Student: Which surface of the target does this nanobody cover?

Tutor: Mostly strands, with adjoining loops and a helix, on a DUF3221 domain-containing protein from Fictibacillus. Structures and binding effects alike are computed, not measured, and may be mistaken.

Student: The target is: MRYALILITINMLLFGCSSTTFFEGELLENKKVHLIVDCSDEVNRGENNVKDLGYLCKVVVTVKTVFLNENSEKINSEQLQNGANLKIVLYGPSKISKNVESREVEAKEIHMLTD

The starting nanobody is: QVQLQESGGGLVQAGGSLRLSCAASGTSFIVDVMGWYRQAPGKEREFVATITDSGTTQYADSVKGRFTISRDNAKNTVYLQMNSLKPEDTAVYYCAVLGYRGSFIEYWGQGTQVTVSS

Here is the predicted structure of the unmutated complex.
Amino acid sequence: MRYALILITINMLLFGCSSTTFFEGELLENKKVHLIVDCSDEVNRGENNVKDLGYLCKVVVTVKTVFLNENSEKINSEQLQNGANLKIVLYGPSKISKNVESREVEAKEIHMLTD
Amino acid sequence: QVQLQESGGGLVQAGGSLRLSCAASGTSFIVDVMGWYRQAPGKEREFVATITDSGTTQYADSVKGRFTISRDNAKNTVYLQMNSLKPEDTAVYYCAVLGYRGSFIEYWGQGTQVTVSS
Repeated sequence: MRYALILITINMLLFGCSSTTFFEGELLENKKVHLIVDCSDEVNRGENNVKDLGYLCKVVVTVKTVFLNENSEKINSEQLQNGANLKIVLYGPSKISKNVESREVEAKEIHMLTD
Repeated sequence: QVQLQESGGGLVQAGGSLRLSCAASGTSFIVDVMGWYRQAPGKEREFVATITDSGTTQYADSVKGRFTISRDNAKNTVYLQMNSLKPEDTAVYYCAVLGYRGSFIEYWGQGTQVTVSS
């Protein structure tokens, strides 16, 4: 029987994307059960020449999602207006990439940021 | 399935204008986000403009002030008015729809050629 101990060296191919537990972006649309957020900065993070805008994330909102203002005080989701700058906190590390499937995420916390 | 058909491409001299249209069919619902992307030969597809169903727009810096995106929600149709065209705008222009009921899905058109001659 062929049992080989395979030493797997993980060759991490750098595509200009890496895992994150949060990202920042502009709110484009509040659909209540999800937000549409411009996540282009996160998609392009680590790239030397960041020009590629237009990547949108679907941010899923649940009854467990906490909405906070800039002072970390609880607010409700109706206080978010289009154009607001948000910090989206995730439940765990996620790679957010040009692949649309990677751009649907669930929010643990959503923070309003100051302009 | 959602189907997208672009129209309005063609050959135009620098400084000219074109208006692209794209209708989304195969759904009775107003689609969430419609947009335009472009791909020049030998380059990756790049963002041009998006518009949400509430009318919120975004533009690539290279087209701001020259291009205007708009949509007709009743027809699920998106438009791109391209003014002051430059040879650098030469590309295949793709219509895209992003989002839709339940799943977060992208749908893409087949593309329409825009050629800007100097």

Numbering runs sequentially along each chain; changed residues are the binder's, and their partners the target's. What about threonine 52 to leucine and glycine 102 to glutamate? Thr52 hydrogen-bonds to Glu29, and Gly102's backbone to Lys58.

Tutor: The pair is predicted to be tolerated, without gain, so the start remains our working design. Leu52 lies against Glu29 without a hydroxyl to bond, and Glu102 only grazes Lys58.

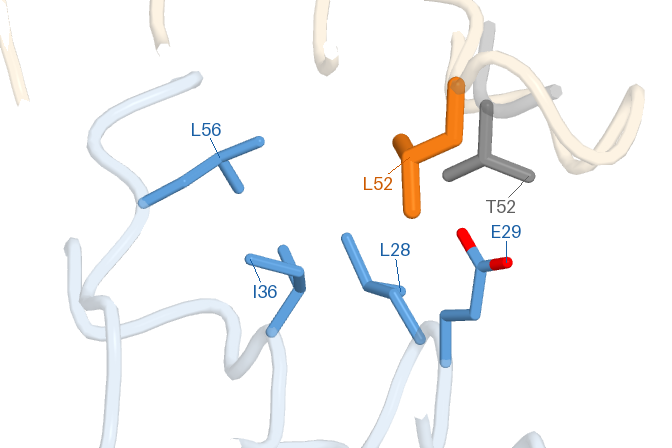
Threonine 52 to leucine near target Glu29, with the old side chain gray, the new orange and target residues blue. Here and below, any dashes link polar atoms that lie close in one sampled model; only those that persist from model to model count as bonds in the text.

Student: Next round, aspartate 32 to asparagine and glutamine 58 to lysine? Asp32 brushes Lys31; Gln58 touches Leu28 and hydrogen-bonds to Asp38.

Tutor: Predicted affinity falls. The new lysine forms salt bridges with Glu26 and Asp38, so the cost may come from Asn32, which holds no lasting contact.

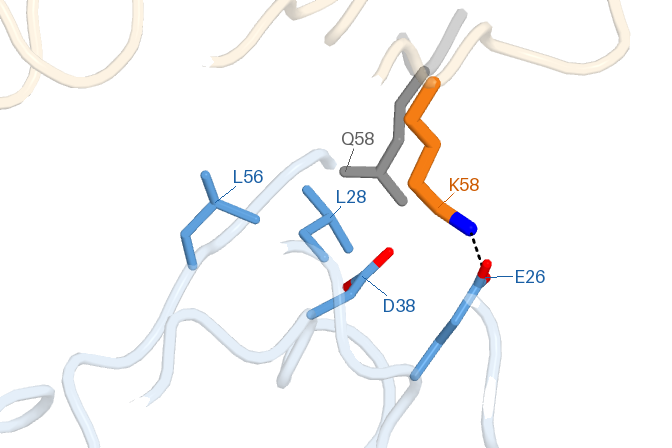
Glutamine 58 to lysine near target Glu26 and Asp38.

Student: Leucine 98 to lysine and phenylalanine 104 to tryptophan, in CDR3? Leu98 rests on Leu56; Phe104 nestles among Cys57, Lys58, Val100, Arg103 and Glu104.

Tutor: The predicted effect is neutral. Trp104 trades Val100 and Arg103 for Ile36 and Leu56, hydrogen-bonding to the latter's backbone, while Lys98 hardly reaches the target. Another aromatic ring apparently fits.

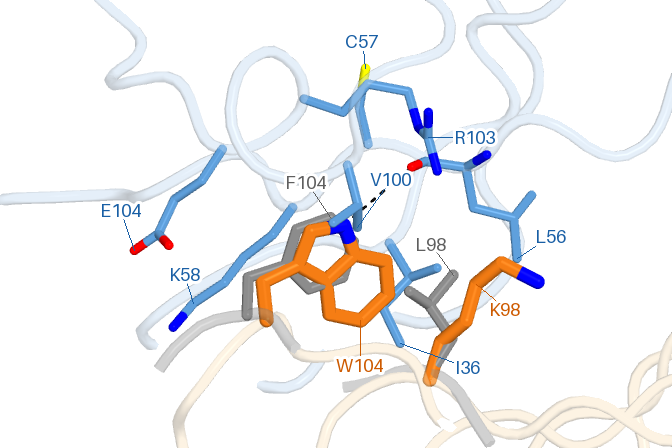
Phenylalanine 104 to tryptophan and leucine 98 to lysine near target Leu56.

Student: Leucine 98 to aspartate and glycine 102 to valine, which currently meet Leu56 and Lys58 respectively?

Tutor: Predicted affinity falls sharply, and no reliable binding arrangement emerges. A charge beside hydrophobic Leu56, or a stiffer loop, could be responsible.

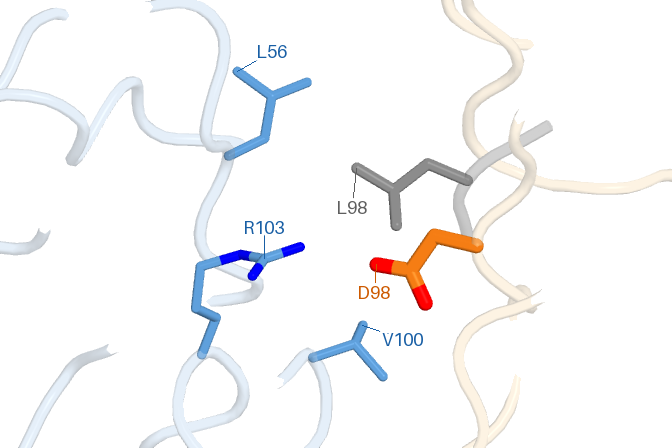
Leucine 98 to aspartate near target Leu56.

Student: Threonine 56 to serine and phenylalanine 104 to glutamine? Thr56 touches Leu28, and Phe104 the patch around Cys57.

Tutor: That is predicted to be very damaging. The binder's placement becomes uncertain, plausibly because both changes remove nonpolar surface.

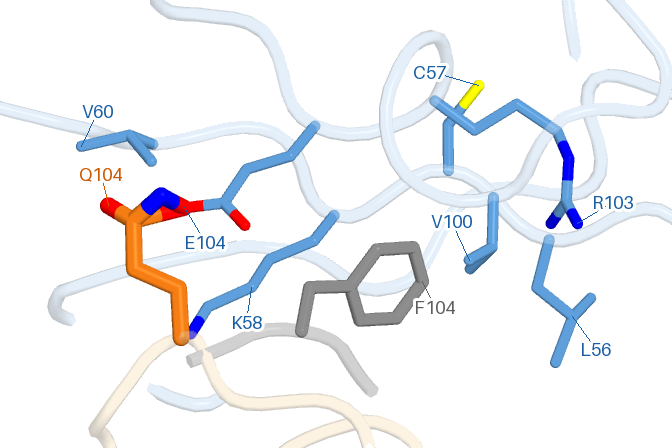
Phenylalanine 104 to glutamine near target Cys57 and Val100.

Student: Aspartate 32 to serine and aspartate 53 to glutamate? Asp32 skims Lys31; Asp53 salt-bridges to it, near the like-charged Glu29.

Tutor: The predicted effect is negative. Glu53 keeps both relationships, and Ser32 grazes Glu29 and Ile36. Losing Asp32 is again a suspect.

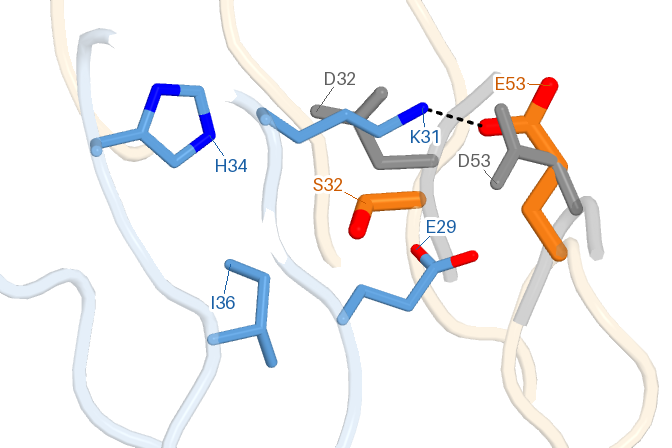
Aspartate 53 to glutamate and aspartate 32 to serine near target Lys31.

Student: Serine 103 to asparagine and phenylalanine 104 to proline? Ser103 has no regular partner; Phe104 covers the Cys57 patch.

Tutor: Predicted affinity falls steeply, with no dependable placement. Proline removes the aromatic ring and may distort the loop.

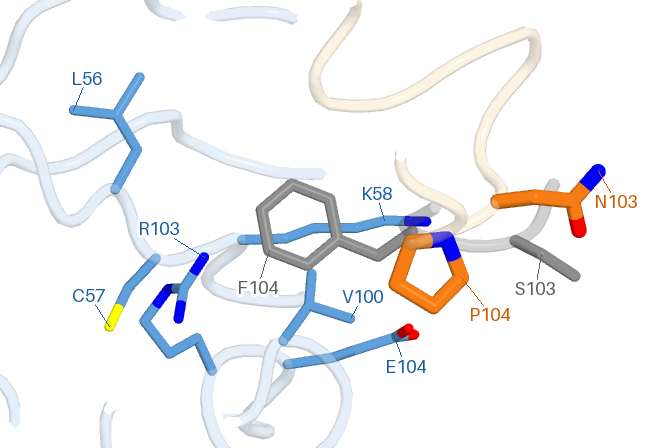
Phenylalanine 104 to proline and serine 103 to asparagine near target Cys57.

Student: In CDR2, threonine 52 to histidine and threonine 56 to proline? They touch Glu29 and Leu28 respectively.

Tutor: The predicted effect is strongly negative, leaving the complex unresolved. Extra bulk and a constrained backbone may spoil the fit against that strand.

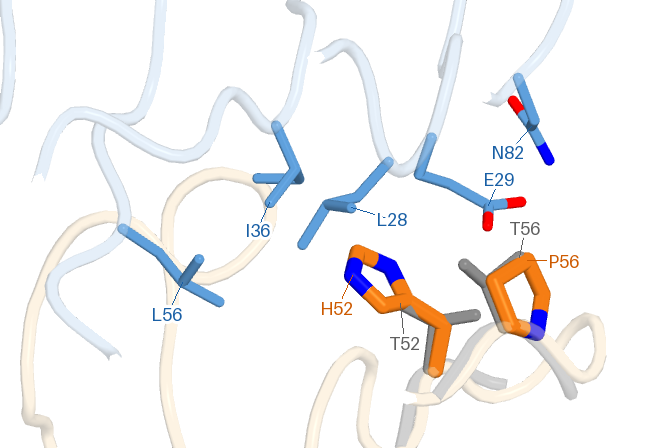
Threonine 56 to proline and threonine 52 to histidine, overlaid on the earlier pose, near target Leu28 and Glu29.

Student: Serine 103 to isoleucine and glutamate 106 to tyrosine? Ser103 is free; Glu106 touches Val100 and pairs with Arg103.

Tutor: This is predicted to be damaging. The new contacts are uncertain, but tyrosine cannot supply the salt bridge, which may explain it.

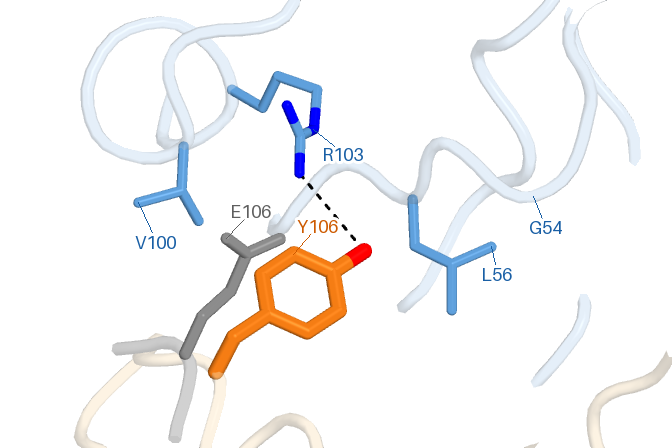
Glutamate 106 to tyrosine near target Val100 and Arg103.

Student: Valine 33 to isoleucine and serine 54 to threonine? Val33 leans on Leu56; Ser54 hydrogen-bonds to Glu29.

Tutor: Predicted affinity holds about level. Ile33 also reaches Ile36 and Thr54 keeps the bond, though binder Gln58 loses its packing against Asp38. Similar chemistry seems acceptable.

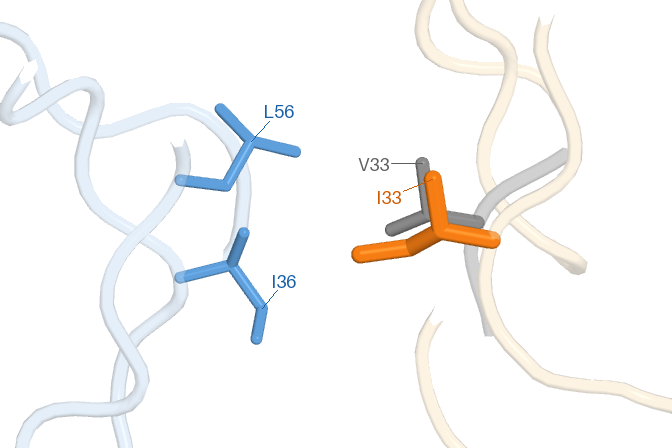
Valine 33 to isoleucine near target Ile36 and Leu56.

Student: Aspartate 53 to glutamate and tyrosine 100 to alanine? Asp53 pairs with Lys31; Tyr100 has no stable contact.

Tutor: Predicted affinity rises greatly, and both changes enter the working design. Ala100 tucks against His34 and Lys58, its backbone bonding to the latter. Glu53 adds packing against Lys31 and a backbone bond to Glu29. Since Glu53 accompanies a loss earlier, shedding tyrosine's bulk may be what lets the loops settle, but neither change is tested alone.

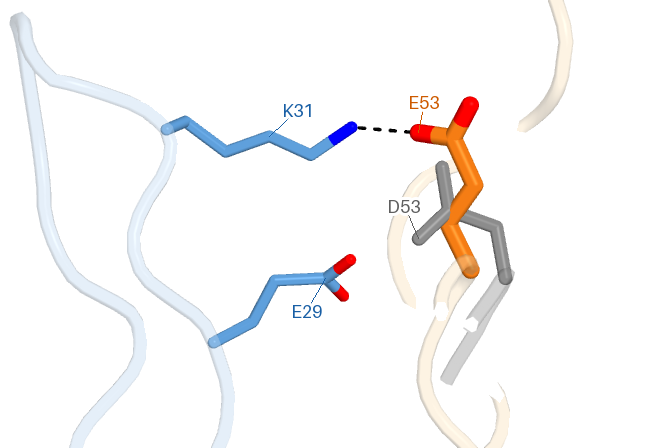
Aspartate 53 to glutamate near target Glu29 and Lys31.

Student: Aspartate 32 to threonine and leucine 98 to isoleucine? Asp32 now skims Glu29, Lys31 and His34; Leu98 rests on Leu56.

Tutor: The predicted effect is heavily negative. Thr32 meets Glu29, but Ile98 scarcely reaches Leu56. The lost charge or looser packing could each matter.

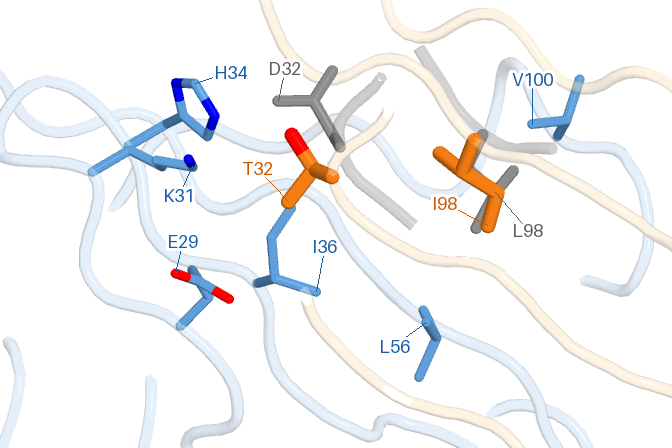
Aspartate 32 to threonine and leucine 98 to isoleucine near target Glu29 and Leu56.

Student: Glutamine 58 to lysine and glycine 99 to isoleucine? Gln58 meets Leu28 and Asp38; Gly99 lacks a steady partner.

Tutor: The pair is predicted to be advantageous and joins the working design. Binder Lys58 bridges Glu26 and Asp38, and binder Glu53 no longer crowds Glu29's charge. Matching the acidic patch probably helps, this time with Asp32 intact, though Ile99, without consistent contacts, could act indirectly.

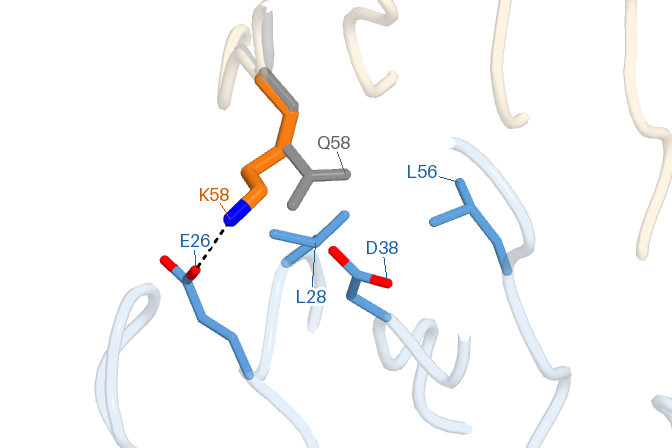
Glutamine 58 to lysine near target Glu26, Leu28 and Asp38.

Student: Leucine 98 to tyrosine and serine 103 to tyrosine? Leu98 sits on Leu56; Ser103 now brushes Glu104.

Tutor: They are predicted to be tolerated, but aren't kept. Tyr98 still covers Leu56, probably doing leucine's job, and Tyr103 stays peripheral.

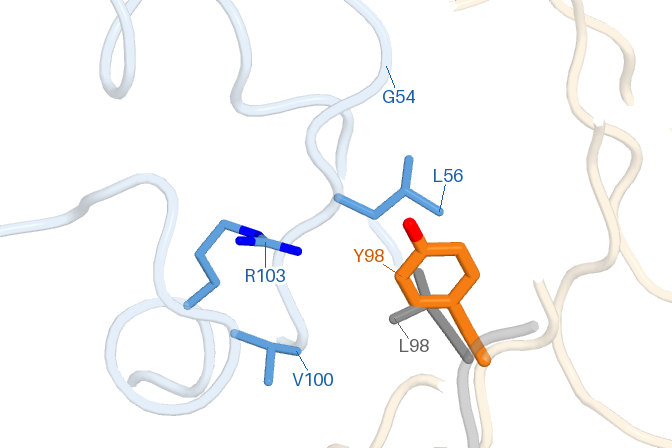
Leucine 98 to tyrosine near target Leu56.

Student: Glutamate 53 to tyrosine and serine 103 to asparagine? Glu53 engages Lys31 and Glu29; Ser103 grazes Glu104.

Tutor: Predicted affinity falls. Tyr53 retains only the backbone bond to Glu29, while Asn103 behaves like serine, suggesting the salt bridge to Lys31 matters.

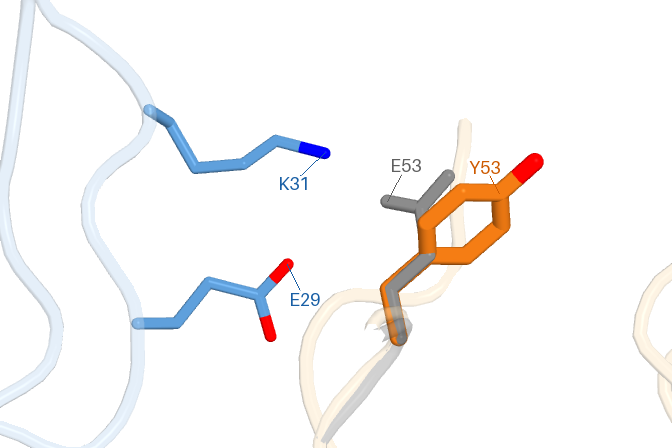
Glutamate 53 to tyrosine near target Glu29 and Lys31.

Student: Aspartate 32 to serine and serine 54 to arginine? Asp32 skims Lys31 and His34; Ser54 bonds to Glu29 through backbone and hydroxyl.

Tutor: This round is predicted to be severely damaging. The binder shifts, Arg54 turns to Asn82, and Ser32 only brushes Glu29. Arginine may be too long for serine's place.

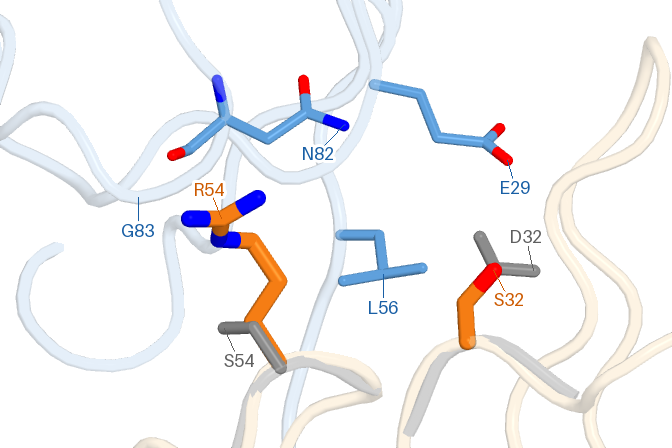
Serine 54 to arginine and aspartate 32 to serine near target Glu29 and Asn82, with the old binder overlaid on the new pose.

Student: Threonine 52 to glycine and alanine 100 to valine? Thr52 engages Leu28 and Glu29; Ala100 meets His34 and Lys58.

Tutor: Predicted affinity falls a long way. Gly52 loses the hydrogen bond and most packing. The valine keeps its backbone bond but leans toward Ile36. The gap, the added bulk or both may unsettle the fit.

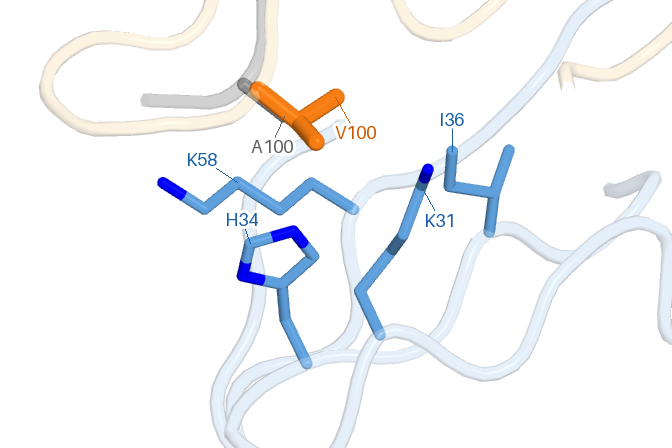
Alanine 100 to valine near target His34, Ile36 and Lys58.

Student: Aspartate 32 to asparagine and alanine 100 to tyrosine? Asp32 lightly touches Lys31 and His34; Ala100 lies against His34 and Lys58.

Tutor: The predicted effect is strongly negative, with no trustworthy placement. Restoring the ring may crowd that spot, and losing Asp32 may contribute.

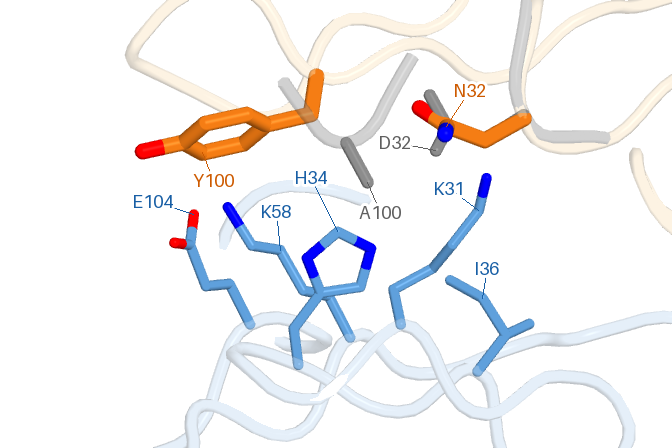
Alanine 100 to tyrosine and aspartate 32 to asparagine, overlaid on the earlier pose, near target His34.

Student: Alanine 100 to glutamine and serine 103 to glutamine? Ala100 has those same partners, and Ser103 skims Glu104.

Tutor: Predicted affinity falls sharply. Gln100 loses its hold on His34 and Lys58, Gln103 only grazes Lys58, and binder Phe104 parts from target Glu104. Glutamine at 100 probably needs too much room.

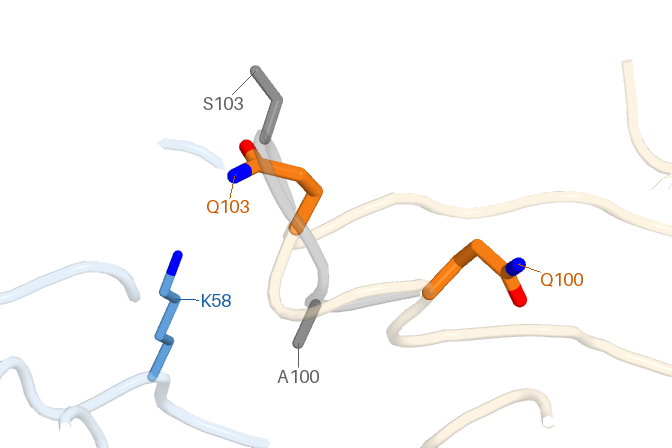
Alanine 100 to glutamine and serine 103 to glutamine near target Lys58, with the old binder overlaid on the new pose.

Student: Which design comes out best?

Tutor: The one carrying Glu53, Lys58, Ile99 and Ala100, with predicted affinity far above the start: QVQLQESGGGLVQAGGSLRLSCAASGTSFIVDVMGWYRQAPGKEREFVATITESGTTKYADSVKGRFTISRDNAKNTVYLQMNSLKPEDTAVYYCAVLIARGSFIEYWGQGTQVTVSS

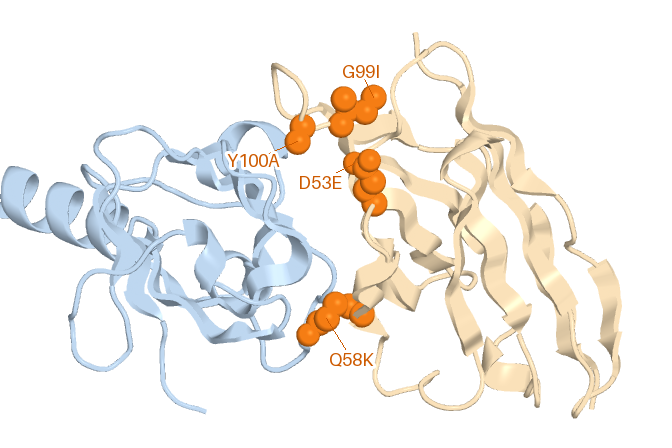
The final complex, target pale blue and binder pale orange, with changed side chains as orange spheres.

Student: So what does this target want?

Tutor: In CDR3, the predictions favor a small residue at 100, an aromatic at 104, leucine or tyrosine at 98 over target Leu56, and glutamate at 106 facing target Arg103. In CDR2, they favor threonine or leucine at 52 and a small hydroxyl at 54 beside target Glu29, an acid at 53 for target Lys31, and lysine at 58 for target Glu26 and Asp38.

They discourage bulk at binder positions 54 and 100, proline at 56 or 104, and replacing Asp32, whose loss always accompanies a fall that its faint contacts don't explain. Because the changes come in pairs, each preference remains an inference.